The starting design is a 76-residue minibinder that lays its N-terminal strand alongside a strand of the target, an archaeal tRNA (cytidine(56)-2'-O)-methyltransferase. The structures and binding outcomes described here are all computed, and none comes from an assay.

Target sequence: MVVEVLRLGHRGDRDKRISTHVALTARALGADKIIFTTEDEHVENSVKKVVESWGGNFEFVVEKHWRKYIREFKKRGIVVHLTMYGANINEIMPEIREISRDKDILVIVGAEKVPKEVYELADYNVSVGNQPHSEVAALAIFLDRLFEGKTLYRDFEDAKIKIVPSKDGKVVIREKQNK

Starting design: QIEIEIDPNGEFSEEYLERYSDEFLERLYRGAREQYDRKMRRVEEGGDGSEDDRKIAAILQRLMARIEAILRRRRQ

Predicted starting complex, target first:
Amino acid sequence: MVVEVLRLGHRGDRDKRISTHVALTARALGADKIIFTTEDEHVENSVKKVVESWGGNFEFVVEKHWRKYIREFKKRGIVVHLTMYGANINEIMPEIREISRDKDILVIVGAEKVPKEVYELADYNVSVGNQPHSEVAALAIFLDRLFEGKTLYRDFEDAKIKIVPSKDGKVVIREKQNK
Amino acid sequence: QIEIEIDPNGEFSEEYLERYSDEFLERLYRGAREQYDRKMRRVEEGGDGSEDDRKIAAILQRLMARIEAILRRRRQ
Repeated sequence: MVVEVLRLGHRGDRDKRISTHVALTARALGADKIIFTTEDEHVENSVKKVVESWGGNFEFVVEKHWRKYIREFKKRGIVVHLTMYGANINEIMPEIREISRDKDILVIVGAEKVPKEVYELADYNVSVGNQPHSEVAALAIFLDRLFEGKTLYRDFEDAKIKIVPSKDGKVVIREKQNK
Repeated sequence: QIEIEIDPNGEFSEEYLERYSDEFLERLYRGAREQYDRKMRRVEEGGDGSEDDRKIAAILQRLMARIEAILRRRRQ
């Protein structure tokens, strides 16, 4: 199973923080790829620095033709659109987990005003509750439910920085560059 | 070369070490030992900050002991 995240509606300086947070949340919680529809060097560099220091093979991709990308993705997987107007995650997640055994998943987040077409292209429109919050929170809860909390224990063997959990301070392992 | 940043009052979860590979645990052990030796040399010299160096050395010693226990068990 490959899990990809597509954020629609990135707008330059307005969205640098939120797009970075979506990408880092996607990486931390088990997604393999983040896809944006516009280029942003600051966001890309921030994500690449995290991957370099914290490890893994997380991909950063810009795909301007997102409608075509979604249609092609549906040939190998399911498309889940996170929207406060969707079906309740508590009710639909068991079905999504069952299907995901044999298929890849594309999670669509972002843009306060997504085109109606996104609802039609998605196989599932899923709400993480019906209260306003953030796309980062929606993504985090969806991924955690999909992976049943297992990604919160993730270790990236190639990481230059690793945290050993501690109750009363920090324990940080840093691997220095060799010659 | 591994450097370990530890608060002097830190306590770590030993169960998280179980998730690391033998190769990484061996590198971590060597880094901890080198750092422990440096801390203990400072303690023996009697400079200011010896109390924190003693606390960190004790944490590093527990880390090394836990790594040894994990590696020994995995060879059985």

The binder's Gln1, Glu3, Glu5 and Asp7 form backbone hydrogen bonds with the target's Lys176, Arg174, Val172 and Lys170, respectively. A binder loop then follows the target from Val164 to Asp168, and the first two helices and their linker reach target residues including Tyr153, Lys162, Ile173 and Glu175. Each design is compared with the reference, the best design up to that point. Substituted residues always belong to the binder.

The first design carries Gln1His, at a residue that pairs through its backbone with target Lys176. Predicted binding is essentially unchanged. His1 keeps the hydrogen bond, which needs no particular side chain, and a new salt bridge between binder Glu3 and Lys176 brings no evident benefit.

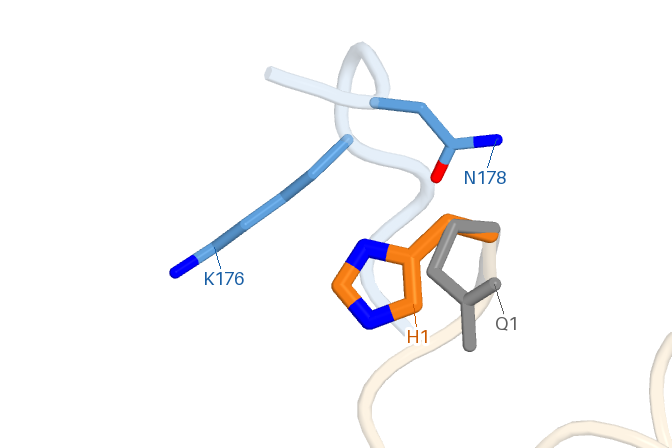
Gln1His with target Lys176 and Asn178; close-ups show the old side chain in gray, the new one in orange and target residues in blue. Each close-up shows one of several predicted models, with close polar atoms joined by dashes; some don't hold up in repeat predictions, and the text doesn't count them.

Arg27Leu replaces a residue of the second helix that forms a salt bridge with target Glu175. The substitution is predicted to diminish binding, and the binder cannot be placed reliably. Losing the charge pair may contribute, as may putting a hydrophobic side chain beside a carboxylate.

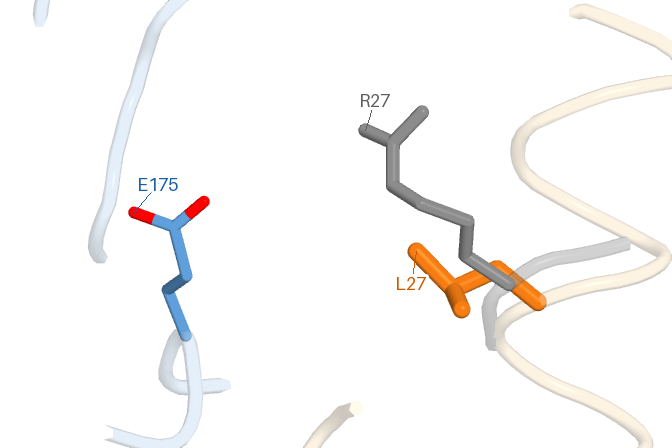
Arg27Leu with target Glu175.

Glu3His+Glu5Asp alters the paired strand, where Glu3 bonds to the backbone of target Arg174. Glu5 bonds to that of Val172 and forms salt bridges with Lys170 and Arg174. The predicted effect is neutral. The backbone pairing survives, and the shorter Asp5 still reaches Arg174 but leaves Lys170, suggesting that the lysine salt bridge is dispensable.

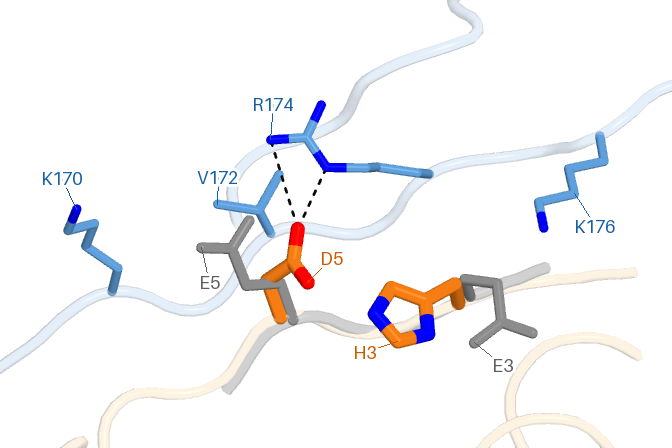
Glu3His+Glu5Asp with target Lys170, Val172, Arg174 and Lys176.

Phe12Asp changes a loop residue whose ring rests against target Val164. This design is predicted to bind far worse, and no dependable binding mode emerges. Aspartate probably fails to cover the valine, and shielding its charge from water against a nonpolar surface would be costly.

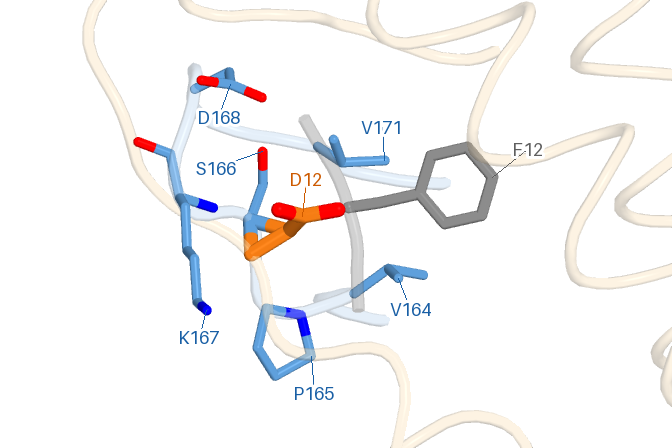
Phe12Asp with target Val164 through Asp168 and Val171.

In Glu11Asn+Tyr20Phe, the original glutamate hydrogen-bonds through its backbone to target Ser166 and lies near the like charge of Asp168, while the tyrosine contacts Asp155 and Lys162. The pair is predicted to boost binding and becomes the reference. Asn11 keeps the Ser166 bond, adds a backbone bond with Lys167 and lies against Asp168. Phe20 now contacts Lys162 and Ile173. Relief of charge repulsion and better nonpolar packing are both plausible, but this design cannot separate them.

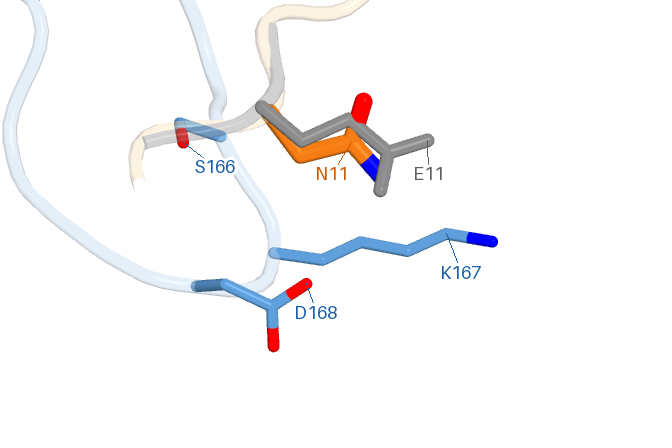
Glu11Asn with target Ser166, Lys167 and Asp168.

Gly10Ala adds a methyl group to a loop residue that only grazes target Ser166, Asp168 and Gly169. The predicted effect is positive and large, so Ala10 joins Asn11 and Phe20 in the reference. Ala10 forms a backbone hydrogen bond with Asp168, and Asn11 trades its packing against that residue for a backbone bond. Alanine permits fewer backbone conformations than glycine and may hold the loop in a shape that matches the target.

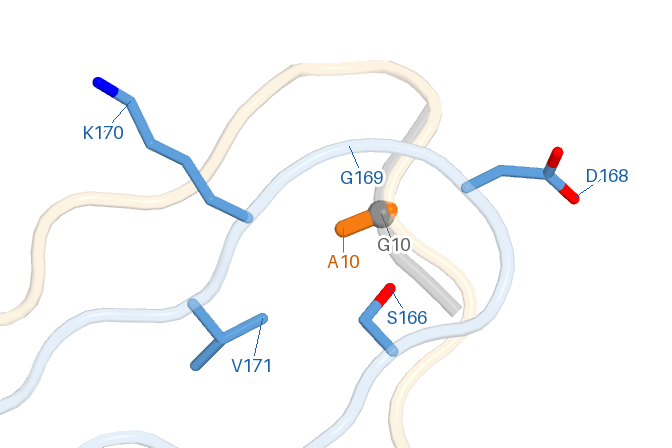
Gly10Ala with target Ser166, Asp168, Gly169, Lys170 and Val171.

Asp7Ser shortens a residue that lies against target Gly169 and Lys170 and hydrogen-bonds to the Lys170 backbone. The design is predicted to bind about as well as the reference. Ser7 retains the hydrogen bonds and the Gly169 contact, although it no longer packs against Lys170 and binder Phe20 slips off Ile173. A small polar residue appears sufficient here, charged or not.

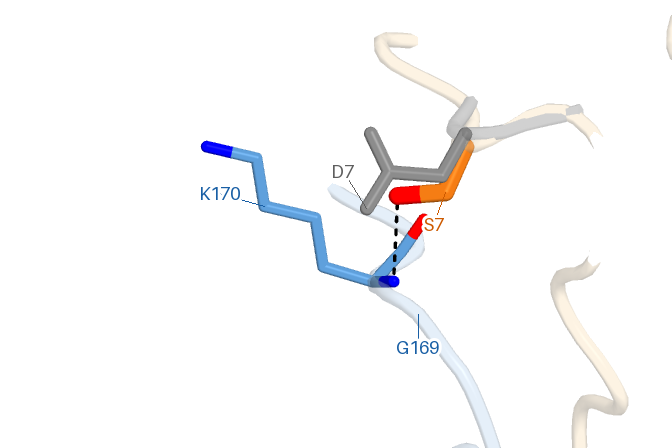
Asp7Ser with target Gly169 and Lys170.

Ser13Trp+Arg27Gln replaces the serine that touches and pairs backbones with target Pro165, along with the arginine bridged to Glu175. Predicted binding holds level. Trp13 keeps the Pro165 interactions and reaches Tyr153, whereas Gln27 has no stable partner and binder Ile2 loses contact with Glu175. The tryptophan may offset the missing salt bridge, or polar glutamine may simply suit position 27 better than leucine does.

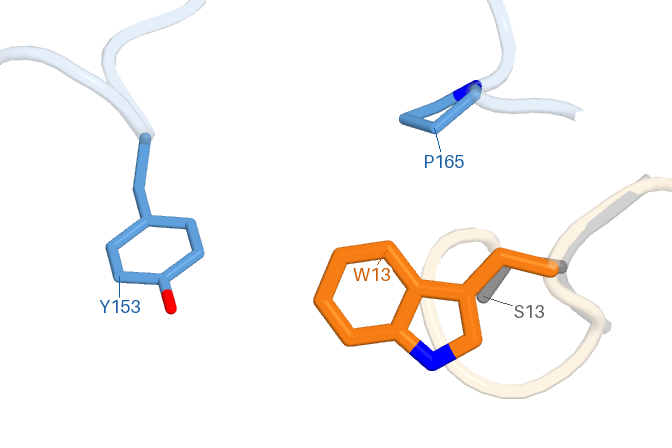
Ser13Trp with target Tyr153 and Pro165.

Arg19Glu+Leu28Phe involves both interface helices. Arg19 leans on target Tyr153 and hydrogen-bonds to its backbone, and Leu28 contacts Ile173. The combination is predicted to leave the stability of the complex about the same. Glu19 merely brushes Tyr153 and Asp155, while Phe28 spans Val164 and Ile173. Binder Phe20 gains Asp155 and Val164 as Tyr16 loses Val164. Gains and losses may cancel, and neither substitution can be judged alone.

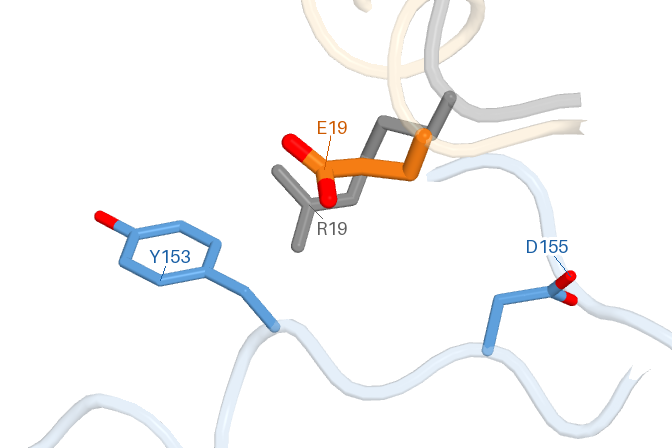
Arg19Glu with target Tyr153 and Asp155.

Ser50Ala lies in the third helix, where the serine has no persistent contact with the target. The predicted effect is negligible. Ala50 makes none either, as expected for a position away from the interface.

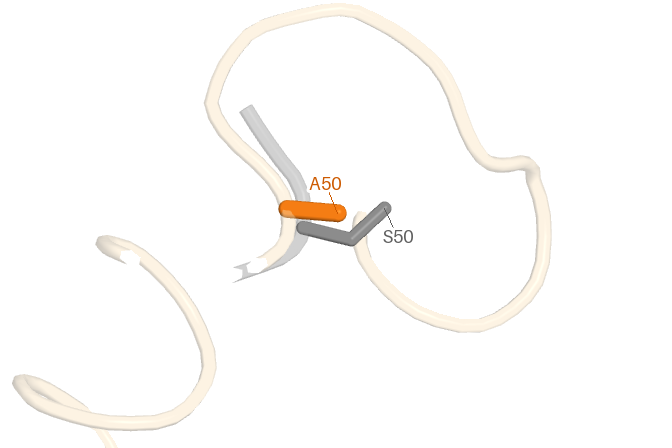
Ser50Ala, with no target residue near enough to be drawn.

Phe12Asn puts a neutral amide in place of the ring that covers target Val164. It is predicted to destabilize the complex. Asn12 leaves the valine and only skims Pro165 and Lys167. Binder Asn11 and Arg19 lose their hydrogen bonds to the backbones of Asp168 and Tyr153, and new contacts from Ala10 to Gly169 and Phe20 to Asp155 do not compensate. Together with the larger penalty for aspartate, this suggests that losing nonpolar contact is harmful and that a negative charge adds to the cost.

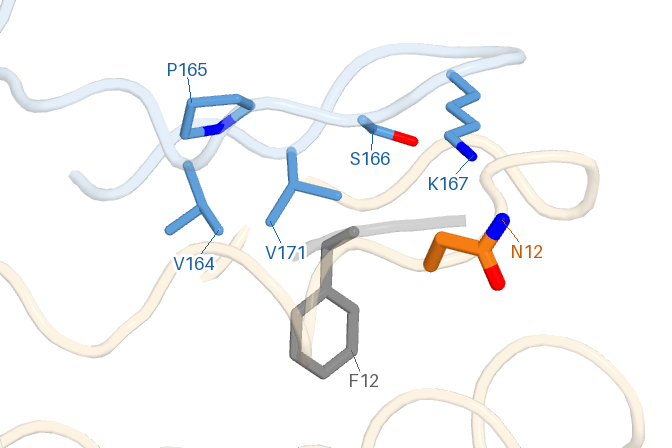
Phe12Asn with target Val164 through Lys167 and Val171.

Asn11Glu restores the starting residue at a position whose backbone now bonds to target Ser166, Lys167 and Asp168. Predicted binding shows no real change. Glu11 keeps all these bonds, and binder Phe20 additionally touches Asp155 and Val164. With Ala10 present, charge at position 11 seems to matter little. This hints that Tyr20Phe drives the earlier paired gain, although that gain arises with glycine at position 10.

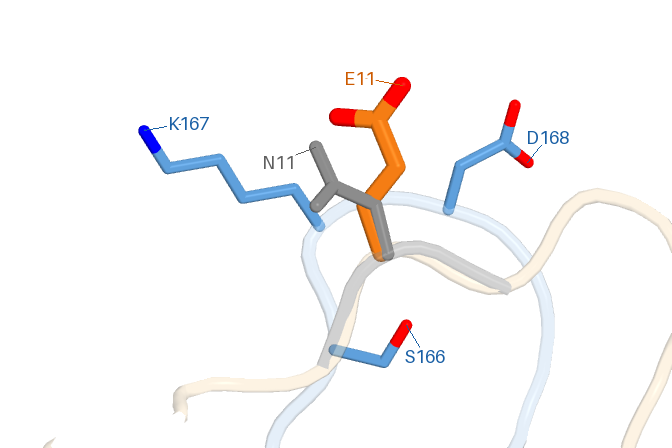
Asn11Glu with target Ser166, Lys167 and Asp168.

Arg19Asn shortens the side chain that lies against target Tyr153 and bonds to its backbone. The design is predicted to bind better and becomes the reference. Asn19 itself has only glancing contact with Tyr153 and Asp155, but binder Tyr16 now reaches Tyr153, and Phe20 extends to Asp155 and Val164. Removing the long arginine may let these rings settle. Glu19 brings similar Phe20 contacts without a gain, possibly because of its charge near Asp155 or the accompanying Leu28Phe.

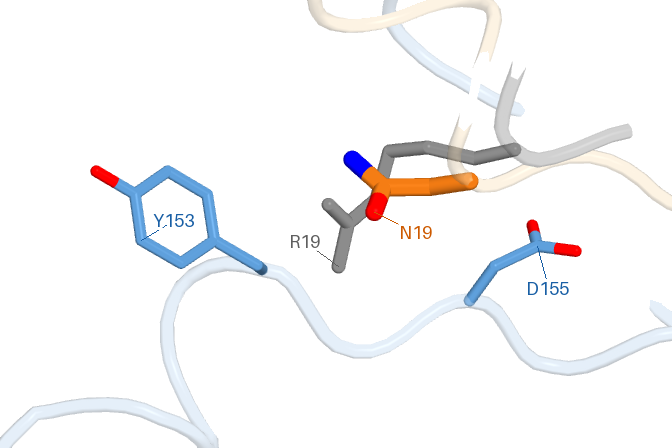
Arg19Asn with target Tyr153 and Asp155.

Glu3Arg+Ile6Arg changes the strand at Glu3, which pairs backbones with target Arg174, and at Ile6, which lightly touches Lys170 and Val171. The predicted effect is strongly negative, and the position of the binder becomes uncertain. Added positive charge may be repelled by the target's Lys170, Arg174 and Lys176, or losing the isoleucine may unsettle the strand. Either substitution could be responsible.

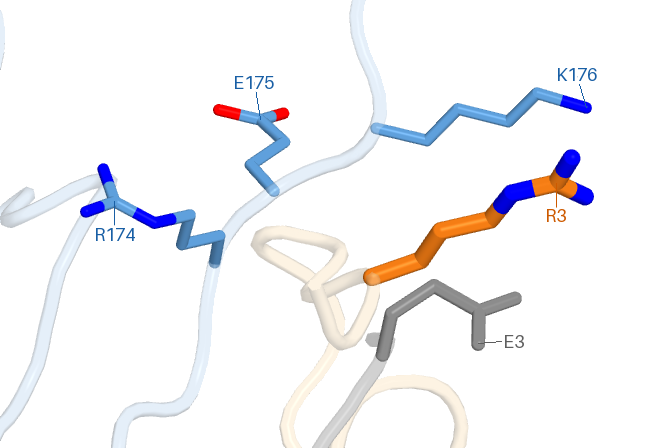
Glu3Arg with target Arg174, Glu175 and Lys176.

Gln1Gly removes the side chain from the residue paired with target Lys176. Binding is predicted to stay much the same. Gly1 keeps the backbone hydrogen bond, supporting the inference from histidine that this side chain contributes little.

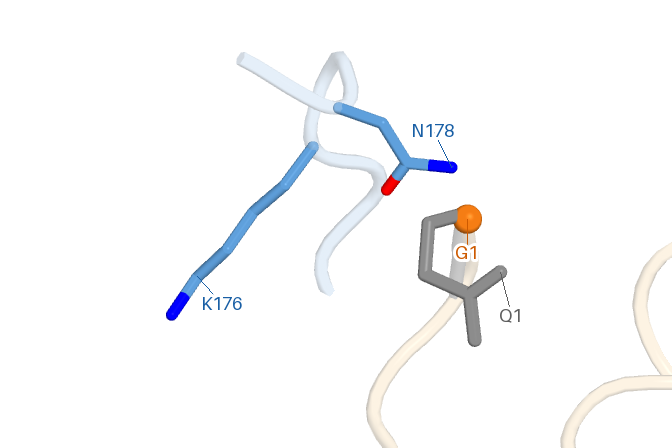
Gln1Gly with target Lys176 and Asn178.

Ile2Leu exchanges isomers at a strand position that contacts target Ile173 and Glu175. The design is predicted to be on a par with the reference. Leu2 touches the same residues, although binder Tyr16 loses Tyr153. Similar size and hydrophobicity probably account for the tolerance.

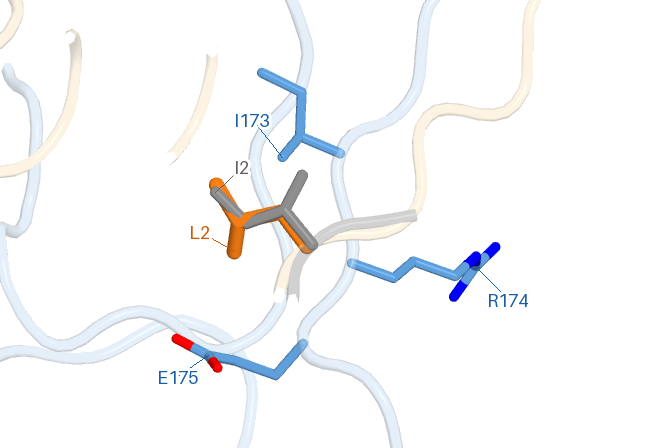
Ile2Leu with target Ile173, Arg174 and Glu175.

Phe12Met substitutes a flexible, sulfur-containing chain for the ring on target Val164. There is no appreciable predicted effect. Met12 maintains the valine contact, though binder Tyr16 loses its own and Asn11 gives up its bond to Asp168. Set beside aspartate and asparagine, this suggests that position 12 needs nonpolar bulk but not necessarily an aromatic ring.

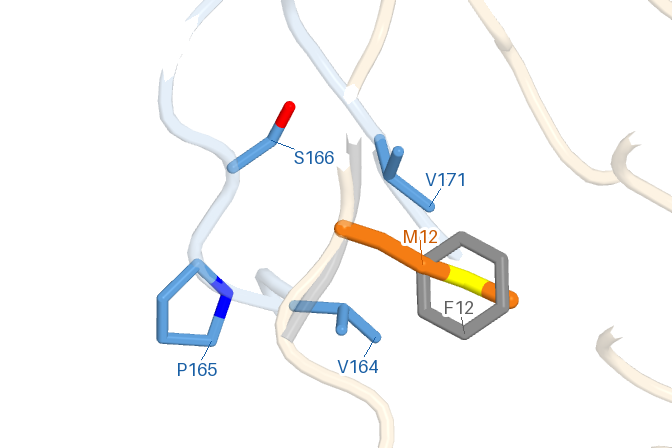
Phe12Met with target Val164, Pro165, Ser166 and Val171.

Ile6Asp places a carboxylate where the isoleucine makes slight contact with target Lys170 and Val171. It is predicted to diminish binding sharply, leaving no well-defined complex. The sparse contacts of Ile6 do not explain so large a loss. Since the design containing Arg6 also fares badly, the branched, hydrophobic isoleucine may be supporting the strand or the binder's own core.

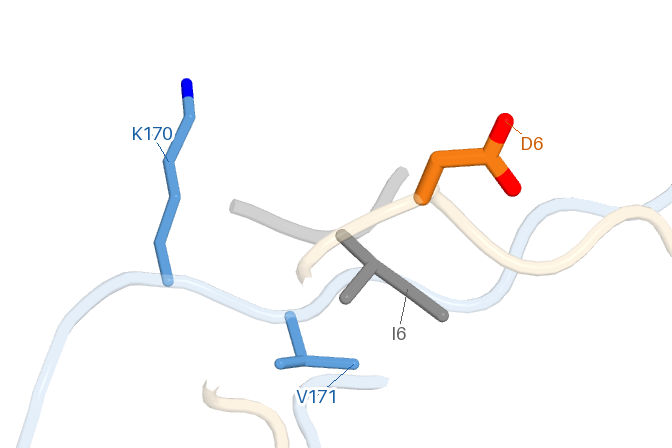
Ile6Asp with target Lys170 and Val171.

The best design overall carries Gly10Ala+Glu11Asn+Arg19Asn+Tyr20Phe. It is predicted to bind far better than the starting design, and its interface is modelled with confidence.

Final design: QIEIEIDPNANFSEEYLENFSDEFLERLYRGAREQYDRKMRRVEEGGDGSEDDRKIAAILQRLMARIEAILRRRRQ

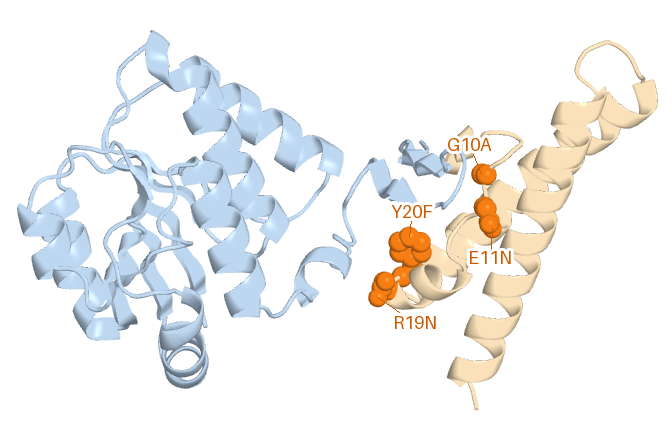
The whole final complex, with the target in pale blue, the binder in pale orange and side chains that differ from the start as orange spheres.

The predictions favor a binder that pairs its backbone with the target from Lys170 to Lys176 and continues along Pro165 to Asp168. Binder positions 1, 3, 5, 7, 11 and 13 supply these hydrogen bonds, and each accepts at least one other side chain, with an acid at position 5 staying paired to target Arg174. Loop shape appears to matter more, since alanine in place of glycine at position 10 gives the largest predicted gain.

Side-chain packing centers on target Val164 and Ile173, covered in the final model by binder Ile2, Phe12, Tyr16, Leu17, Phe20, Phe24 and Leu28. The predictions favor phenylalanine or methionine at position 12, isoleucine or leucine at 2, isoleucine at 6 and probably phenylalanine at 20. At position 19 they prefer the short, neutral asparagine to arginine. Around the edge, binder Ser21 hydrogen-bonds to target Glu157 and Arg27 pairs with Glu175. The changes to avoid on this evidence are aspartate or asparagine at position 12, aspartate at 6, arginines at 3 and 6 together, and leucine at 27.